A minibinder against HypA, edit by edit

The target was hydrogenase maturation factor HypA from Bacillota, a protein that helps deliver nickel to hydrogenases.

Target sequence: MHELSLMEGVMEIVKDSAAQNNIKRVKHLKLVVGKFSMALPDSLRFAFDALAGVEELFQGAVLEIEEKDIICLCQQCQQRTTIEDGFHFVCSSCGSIRLEIVQGRELYLDYYEGDEN

The starting design was a minibinder of 64 residues: RRIRIYLRARKLDDGSTRISVTMPVRNAKGQTVLVSAEAIAPNSAAIRAFLAAWRELVEAVRRQ

The site on HypA combined a helix, running roughly from S5 to N21, with a neighbouring strand from L107 to G114. It offered hydrophobic side chains such as V10, I13 and L109, bordered by charged ones such as R105, D110, E113 and E116. In the starting design, the binder's first two strands made backbone hydrogen bonds along the target's strand, while its third strand and its helix lay against the target's helix. All structures and binding outcomes here were computed predictions, and none was measured in an experiment. Each mutant was made from the running best and compared with it, beginning with the starting design.

1. I47S, in the binder's helix, was predicted to weaken binding greatly. The isoleucine had rested against target S5, and with serine in its place the binder could no longer be positioned reliably. Serine is small, polar and less inclined to form a helix, so the edit may have cost both surface contact and support for the binder's own fold.

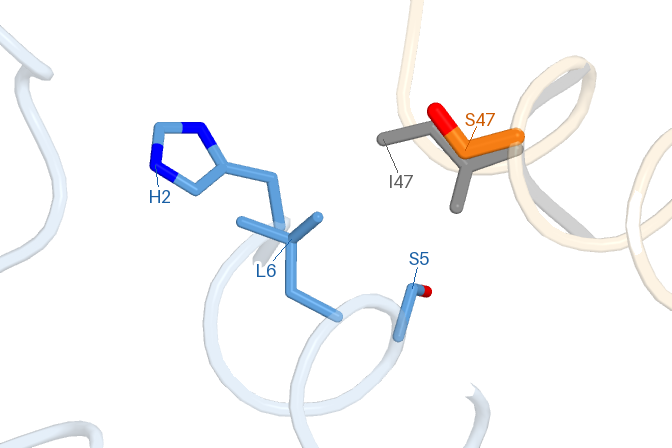
The I47S edit near target H2, S5 and L6, overlaid on the earlier design's pose, with the old side chain gray, the new one orange and target residues blue. Here and below, any dashes link polar atoms that lie close in one sampled model; a bond that most other predictions lack is treated as absent in the text.

2. With I47L and R48H together in the binder's helix, the modelled interaction got weaker. Leucine kept the contact with target S5, while histidine hydrogen-bonded to target E8 where arginine had bonded to S5. Farther off, binder A9 gained contact with target L107, but binder R10 lost its packing against target R105 and E106 and its salt bridge to E106. Neither edit was tried alone, so their shares of the decline remained unknown.

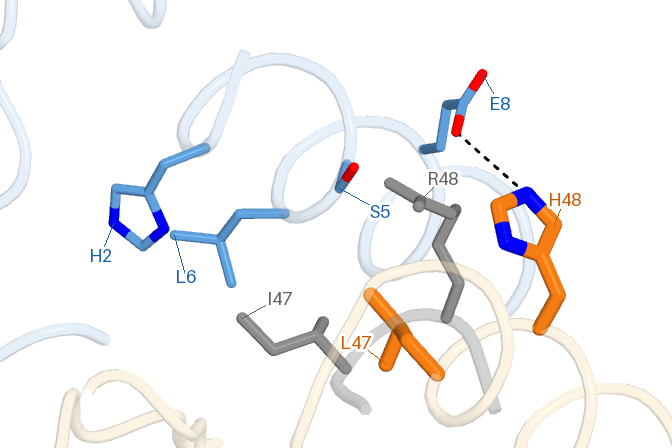
The I47L and R48H edits with target H2, S5, L6 and E8.

3. L7E, in the binder's second strand, had a strongly negative predicted effect. The leucine had nestled among target V10, I13 and L109, with its backbone hydrogen-bonded to that of L109. The mutant gave no dependable binding arrangement. A likely reason is that burying glutamate strips water from its charge, and these hydrophobic neighbours offered nothing in return.

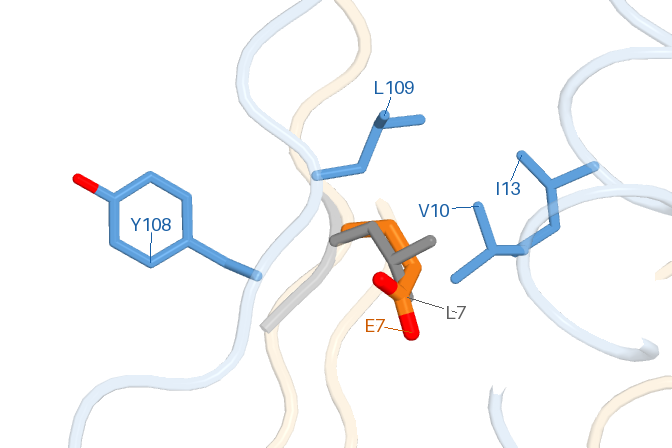
The L7E edit with target V10, I13, Y108 and L109.

4. L7V, at the same position, made the modelled interaction much weaker. Valine still touched target V10 and I13 and kept the backbone bond to L109, but its side chain no longer packed against L109. Other contacts shifted both ways: binder R55 gained a salt bridge to target D16, while binder R10 lost its bridge to target E106. Together with L7E, this suggested that the position needed leucine's reach as well as its hydrophobic character.

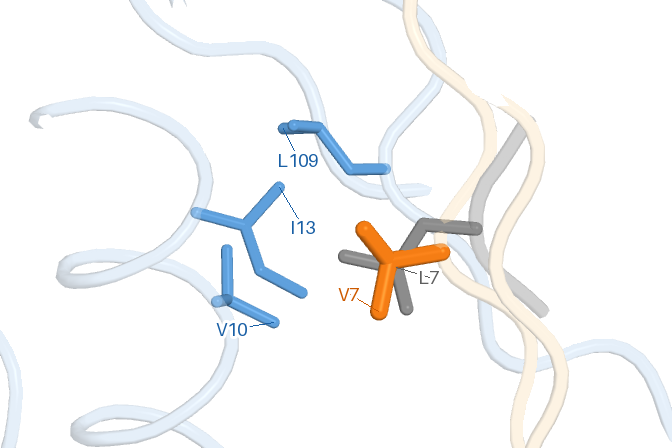
The L7V edit beside target V10, I13 and L109.

5. The predicted effect of D13Y, in a binder loop, was negative. Aspartate had formed a salt bridge with target R105, whereas the uncharged tyrosine found no lasting partner. Nearby, binder K11 lost its backbone bond to target R105 and its contact with S37, and binder R10 lost its bridge to target E106. The charge pair may have helped hold this end of the second strand in place.

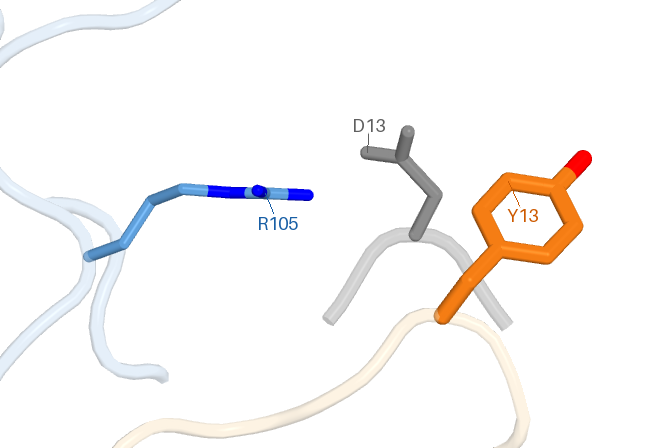
The D13Y edit and target R105.

6. A49R, in the binder's helix, left predicted binding essentially unchanged. Neither alanine nor arginine made a persistent contact with the target, which probably explains why so large a change in size and charge mattered so little. The edit was not carried forward.

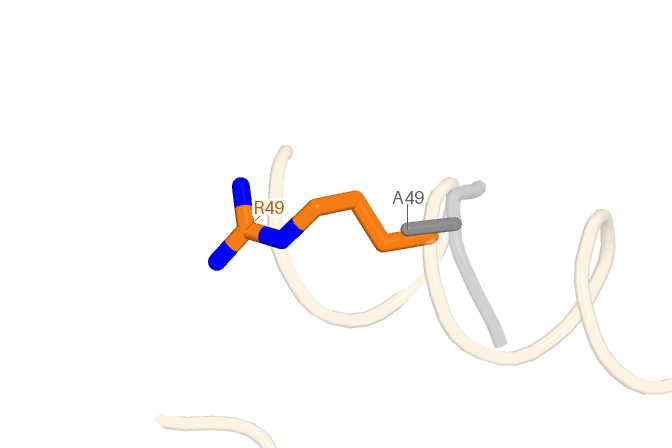
The A49R edit, with no target residue near enough to be drawn.

7. R1Y in the binder's first strand and R26Y in its third were together predicted to weaken binding sharply. Binder R1 had hydrogen-bonded to target N21, leaned on I23, paired its backbone with G114 and formed a salt bridge with E116. Binder R26 had bonded through its backbone to target Q20. With both tyrosines present, the binder's placement became uncertain. Losing the polar contacts of R1 was a plausible cause, but the paired edits could not be told apart.

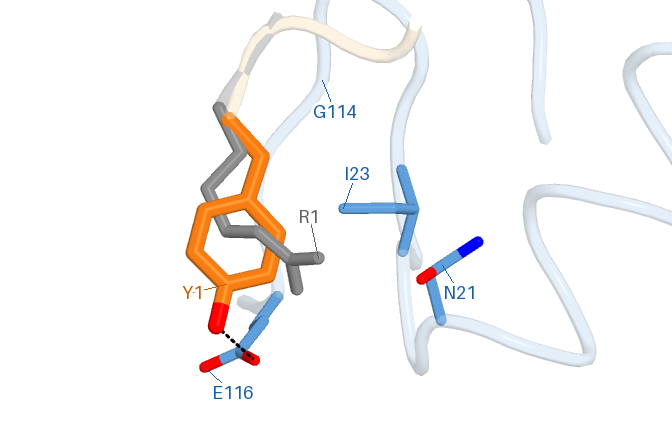
The R1Y edit with target N21, I23, G114 and E116.

8. I5W, in the loop between the binder's first two strands, had a large negative effect on predicted binding. Tryptophan touched the same target residues as isoleucine, namely I13, S17, L109 and Y112, and added a backbone bond to D110. However, binder L7 lost its packing against target L109, binder R1 lost its bond to the backbone of target N21, and binder E59 came near the similarly charged target D16. The bulky ring may have fitted only by displacing its neighbours.

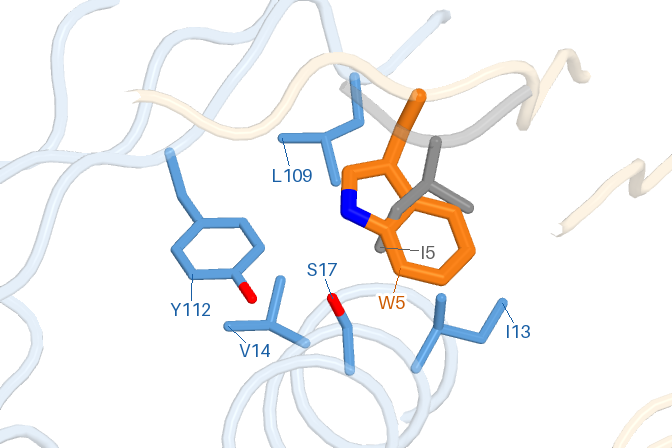
The I5W edit among target I13, V14, S17, L109 and Y112.

9. R1Q, at the start of the binder's first strand, was predicted to weaken binding. Glutamine preserved the contact with target I23 and the backbone bond to G114, but lost the hydrogen bonds to N21 and the salt bridge to E116. Binder R4, L7 and R10 also gave up contacts. This single edit suggested that arginine's charge and length supplied something a shorter, neutral side chain could not.

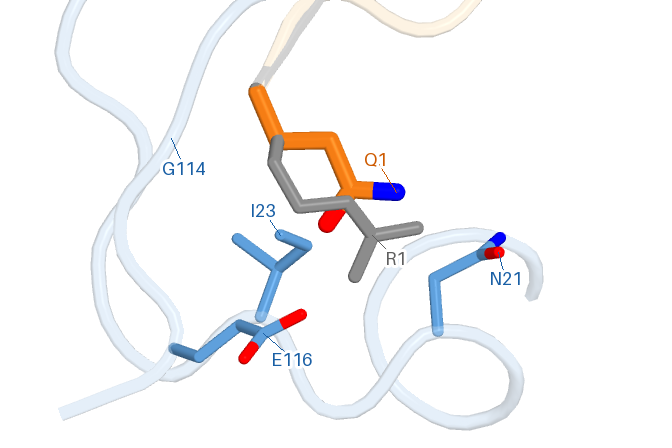
The R1Q edit with target N21, I23, G114 and E116.

10. The modelled interaction became far weaker with V21W, in the binder's third strand. Valine had sat against target I13, and the mutant yielded no trustworthy pose. Because binder I5, L7 and W54 also gathered around that target residue, there was probably too little room for another large ring.

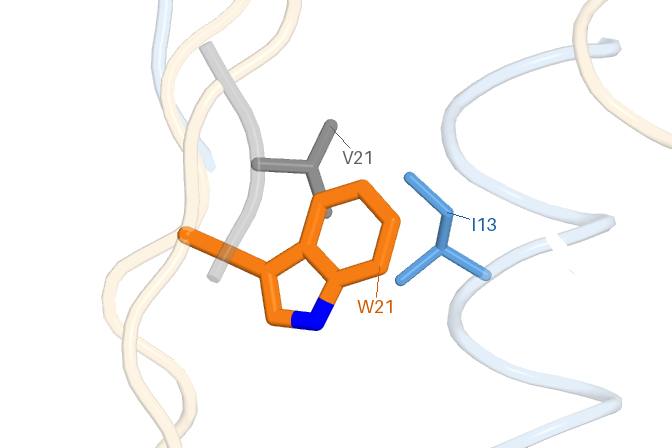
The V21W edit beside target I13.

11. R2M, in the binder's first strand, was predicted to weaken binding by a wide margin. Arginine had lain across target Y111 and E113, hydrogen-bonding to the former and forming a salt bridge with the latter. The mutant bound in a different pose, with methionine against target K27, E113 and G114. Methionine resembles arginine's flexible stem but lacks its charged tip, which may have helped set the alignment of the strands.

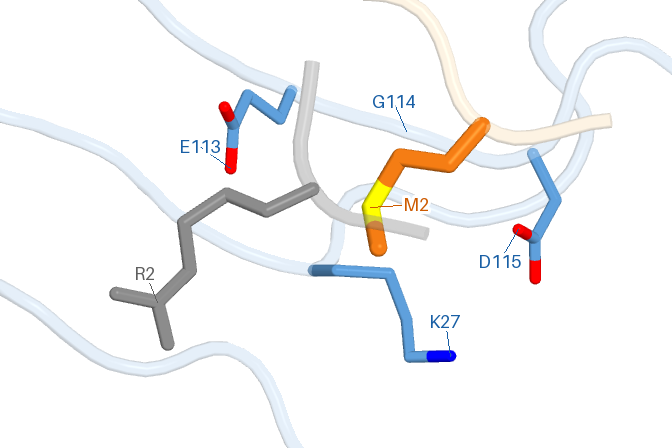
The R2M edit with target K27, E113, G114 and D115, shown with the two binders overlaid.

12. Combining R1Y in the binder's first strand with I5V in the following loop had a strongly negative predicted effect. No reliable pose emerged, so the fate of the old contacts, including those of binder R1 with target E116 and binder I5 with target I13, could not be read. R1Y had now appeared in two mutants with this result, which cast suspicion on it without isolating it.

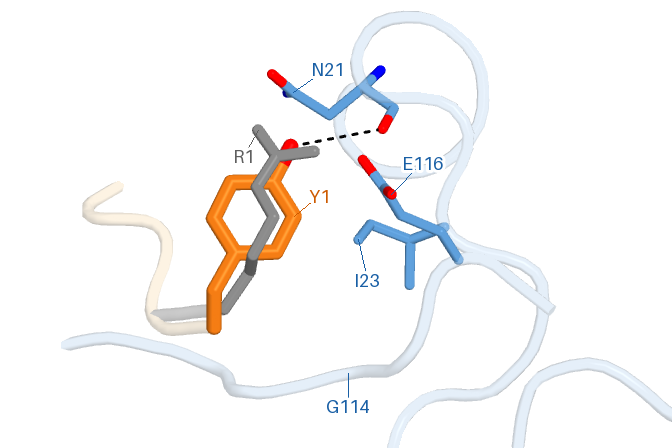
The R1Y edit of this pair, near target N21, I23, G114 and E116.

13. R1N and I3G, both in the binder's first strand, made the modelled interaction much weaker. Asparagine held none of the contacts of binder R1. Glycine lost the packing of binder I3 against target N21, I23 and Y112, and its backbone bonded to target G114 instead of Y112. Binder R2 also lost contacts with target Y111 and E113. The strand seemed to have slipped, though either edit could have contributed. The starting design remained the running best.

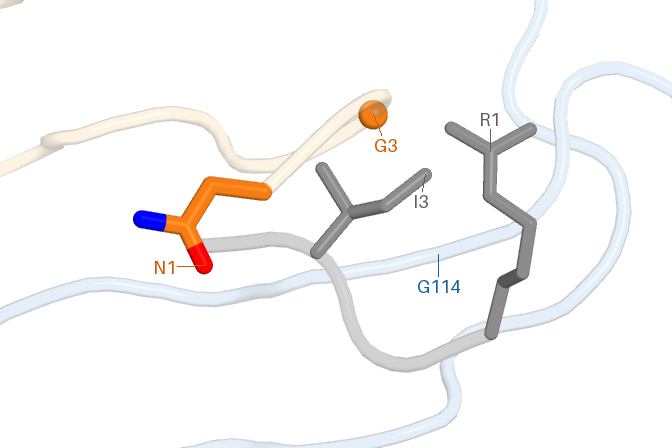
The R1N and I3G edits with target G114, shown with the two binders overlaid.

14. A9F in the binder's second strand and W54H in its helix were together predicted to strengthen binding. Alanine had offered only a backbone bond to target L107, which phenylalanine kept while reaching the hydrophobic side chains of target L6, V10 and L107. Histidine merely grazed target I13, where tryptophan had packed. Binder S44 gained a hydrogen bond to target S5 and binder L51 met target I13, while binder R10 and K11 lost contacts with target E106 and S37, respectively. Filling the hydrophobic patch was an attractive explanation, but neither edit was tested alone. Both were carried forward in the new running best.

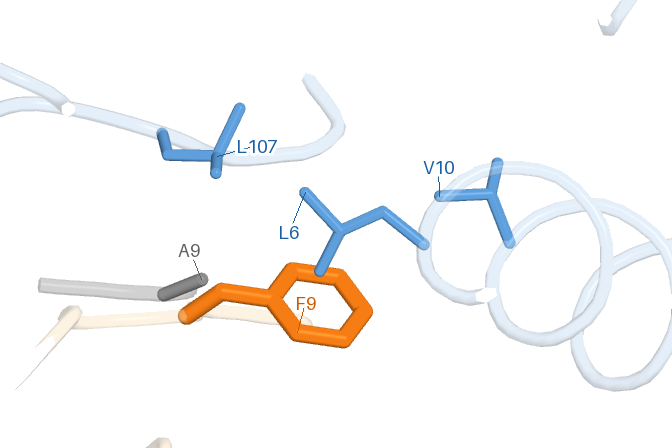
The A9F edit with target L6, V10 and L107.

15. I5V, now made alone in the binder loop of that running best, had a positive predicted effect. Valine retained the contact with target I13 but gave up those with S17, L109 and Y112, so the contacts did not explain the gain. A crowded position would fit both this result and that of I5W. The same edit had been part of mutant 12, but there it came with R1Y and without A9F and W54H, a reminder that a combined result says little about each part. This time I5V was kept.

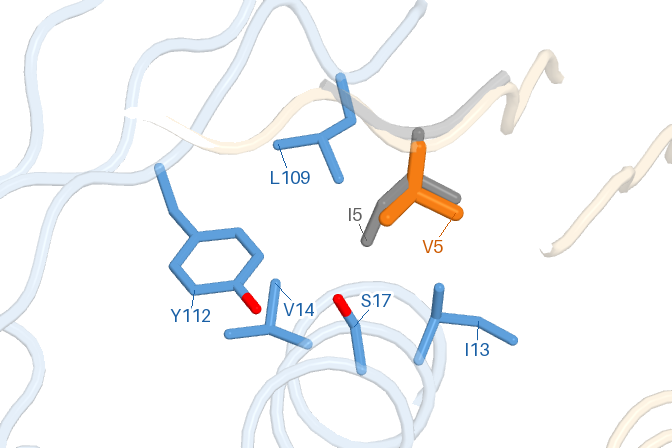
The I5V edit among target I13, V14, S17, L109 and Y112.

16. With L51F, in the binder's helix, the modelled interaction got stronger. Phenylalanine touched target G9 and I13, just as leucine had. Glycine leaves a shallow hollow on a helix, which a flat ring may have covered better. Binder I47 and H54 settled against target S5 and I13, respectively. Less favorably, binder M23 and R55 lost their respective packing against target I13 and D16, and R55 approached the similarly charged target K15. The edit joined the running best.

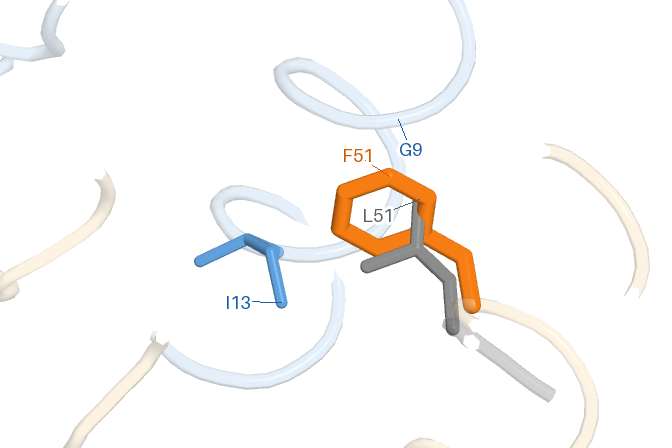
The L51F edit beside target G9 and I13.

The best design overall carried I5V, A9F, L51F and W54H. Its predicted binding was much stronger than that of the starting design, and its interface was modelled with confidence.

Final sequence: RRIRVYLRFRKLDDGSTRISVTMPVRNAKGQTVLVSAEAIAPNSAAIRAFFAAHRELVEAVRRQ

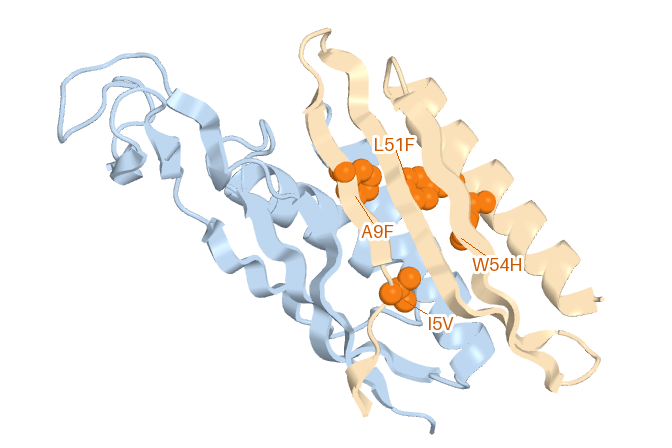
The whole final complex, with the target pale blue, the binder pale orange and the side chains changed by I5V, A9F, L51F and W54H as orange spheres.

The predictions favored a binder that paired its backbone with the HypA strand at L107, L109, Y112 and G114 and covered the adjacent helix with hydrophobic side chains of well-matched size. On the binder, that meant leucine at position 7 to reach target V10, I13 and L109, compact valines at 5 and 21 beside target I13, and phenylalanine at 51 over target G9. Phenylalanine at 9, against target L6, V10 and L107, was favored in company with histidine at 54.

Around this core, the predictions favored arginines at binder positions 1 and 2, facing target E116 and E113. Isoleucines at 3 and 47 were worth retaining, though position 3 was only ever changed alongside another edit. Aspartate at binder position 13 was preferred to tyrosine in the starting design, although its salt bridge to target R105 was absent from the final interface. The changes to avoid, by these predictions, were a charged or shorter side chain at 7, tryptophan at 5 or 21, serine at 47, and neutral replacements for the first strand's arginines.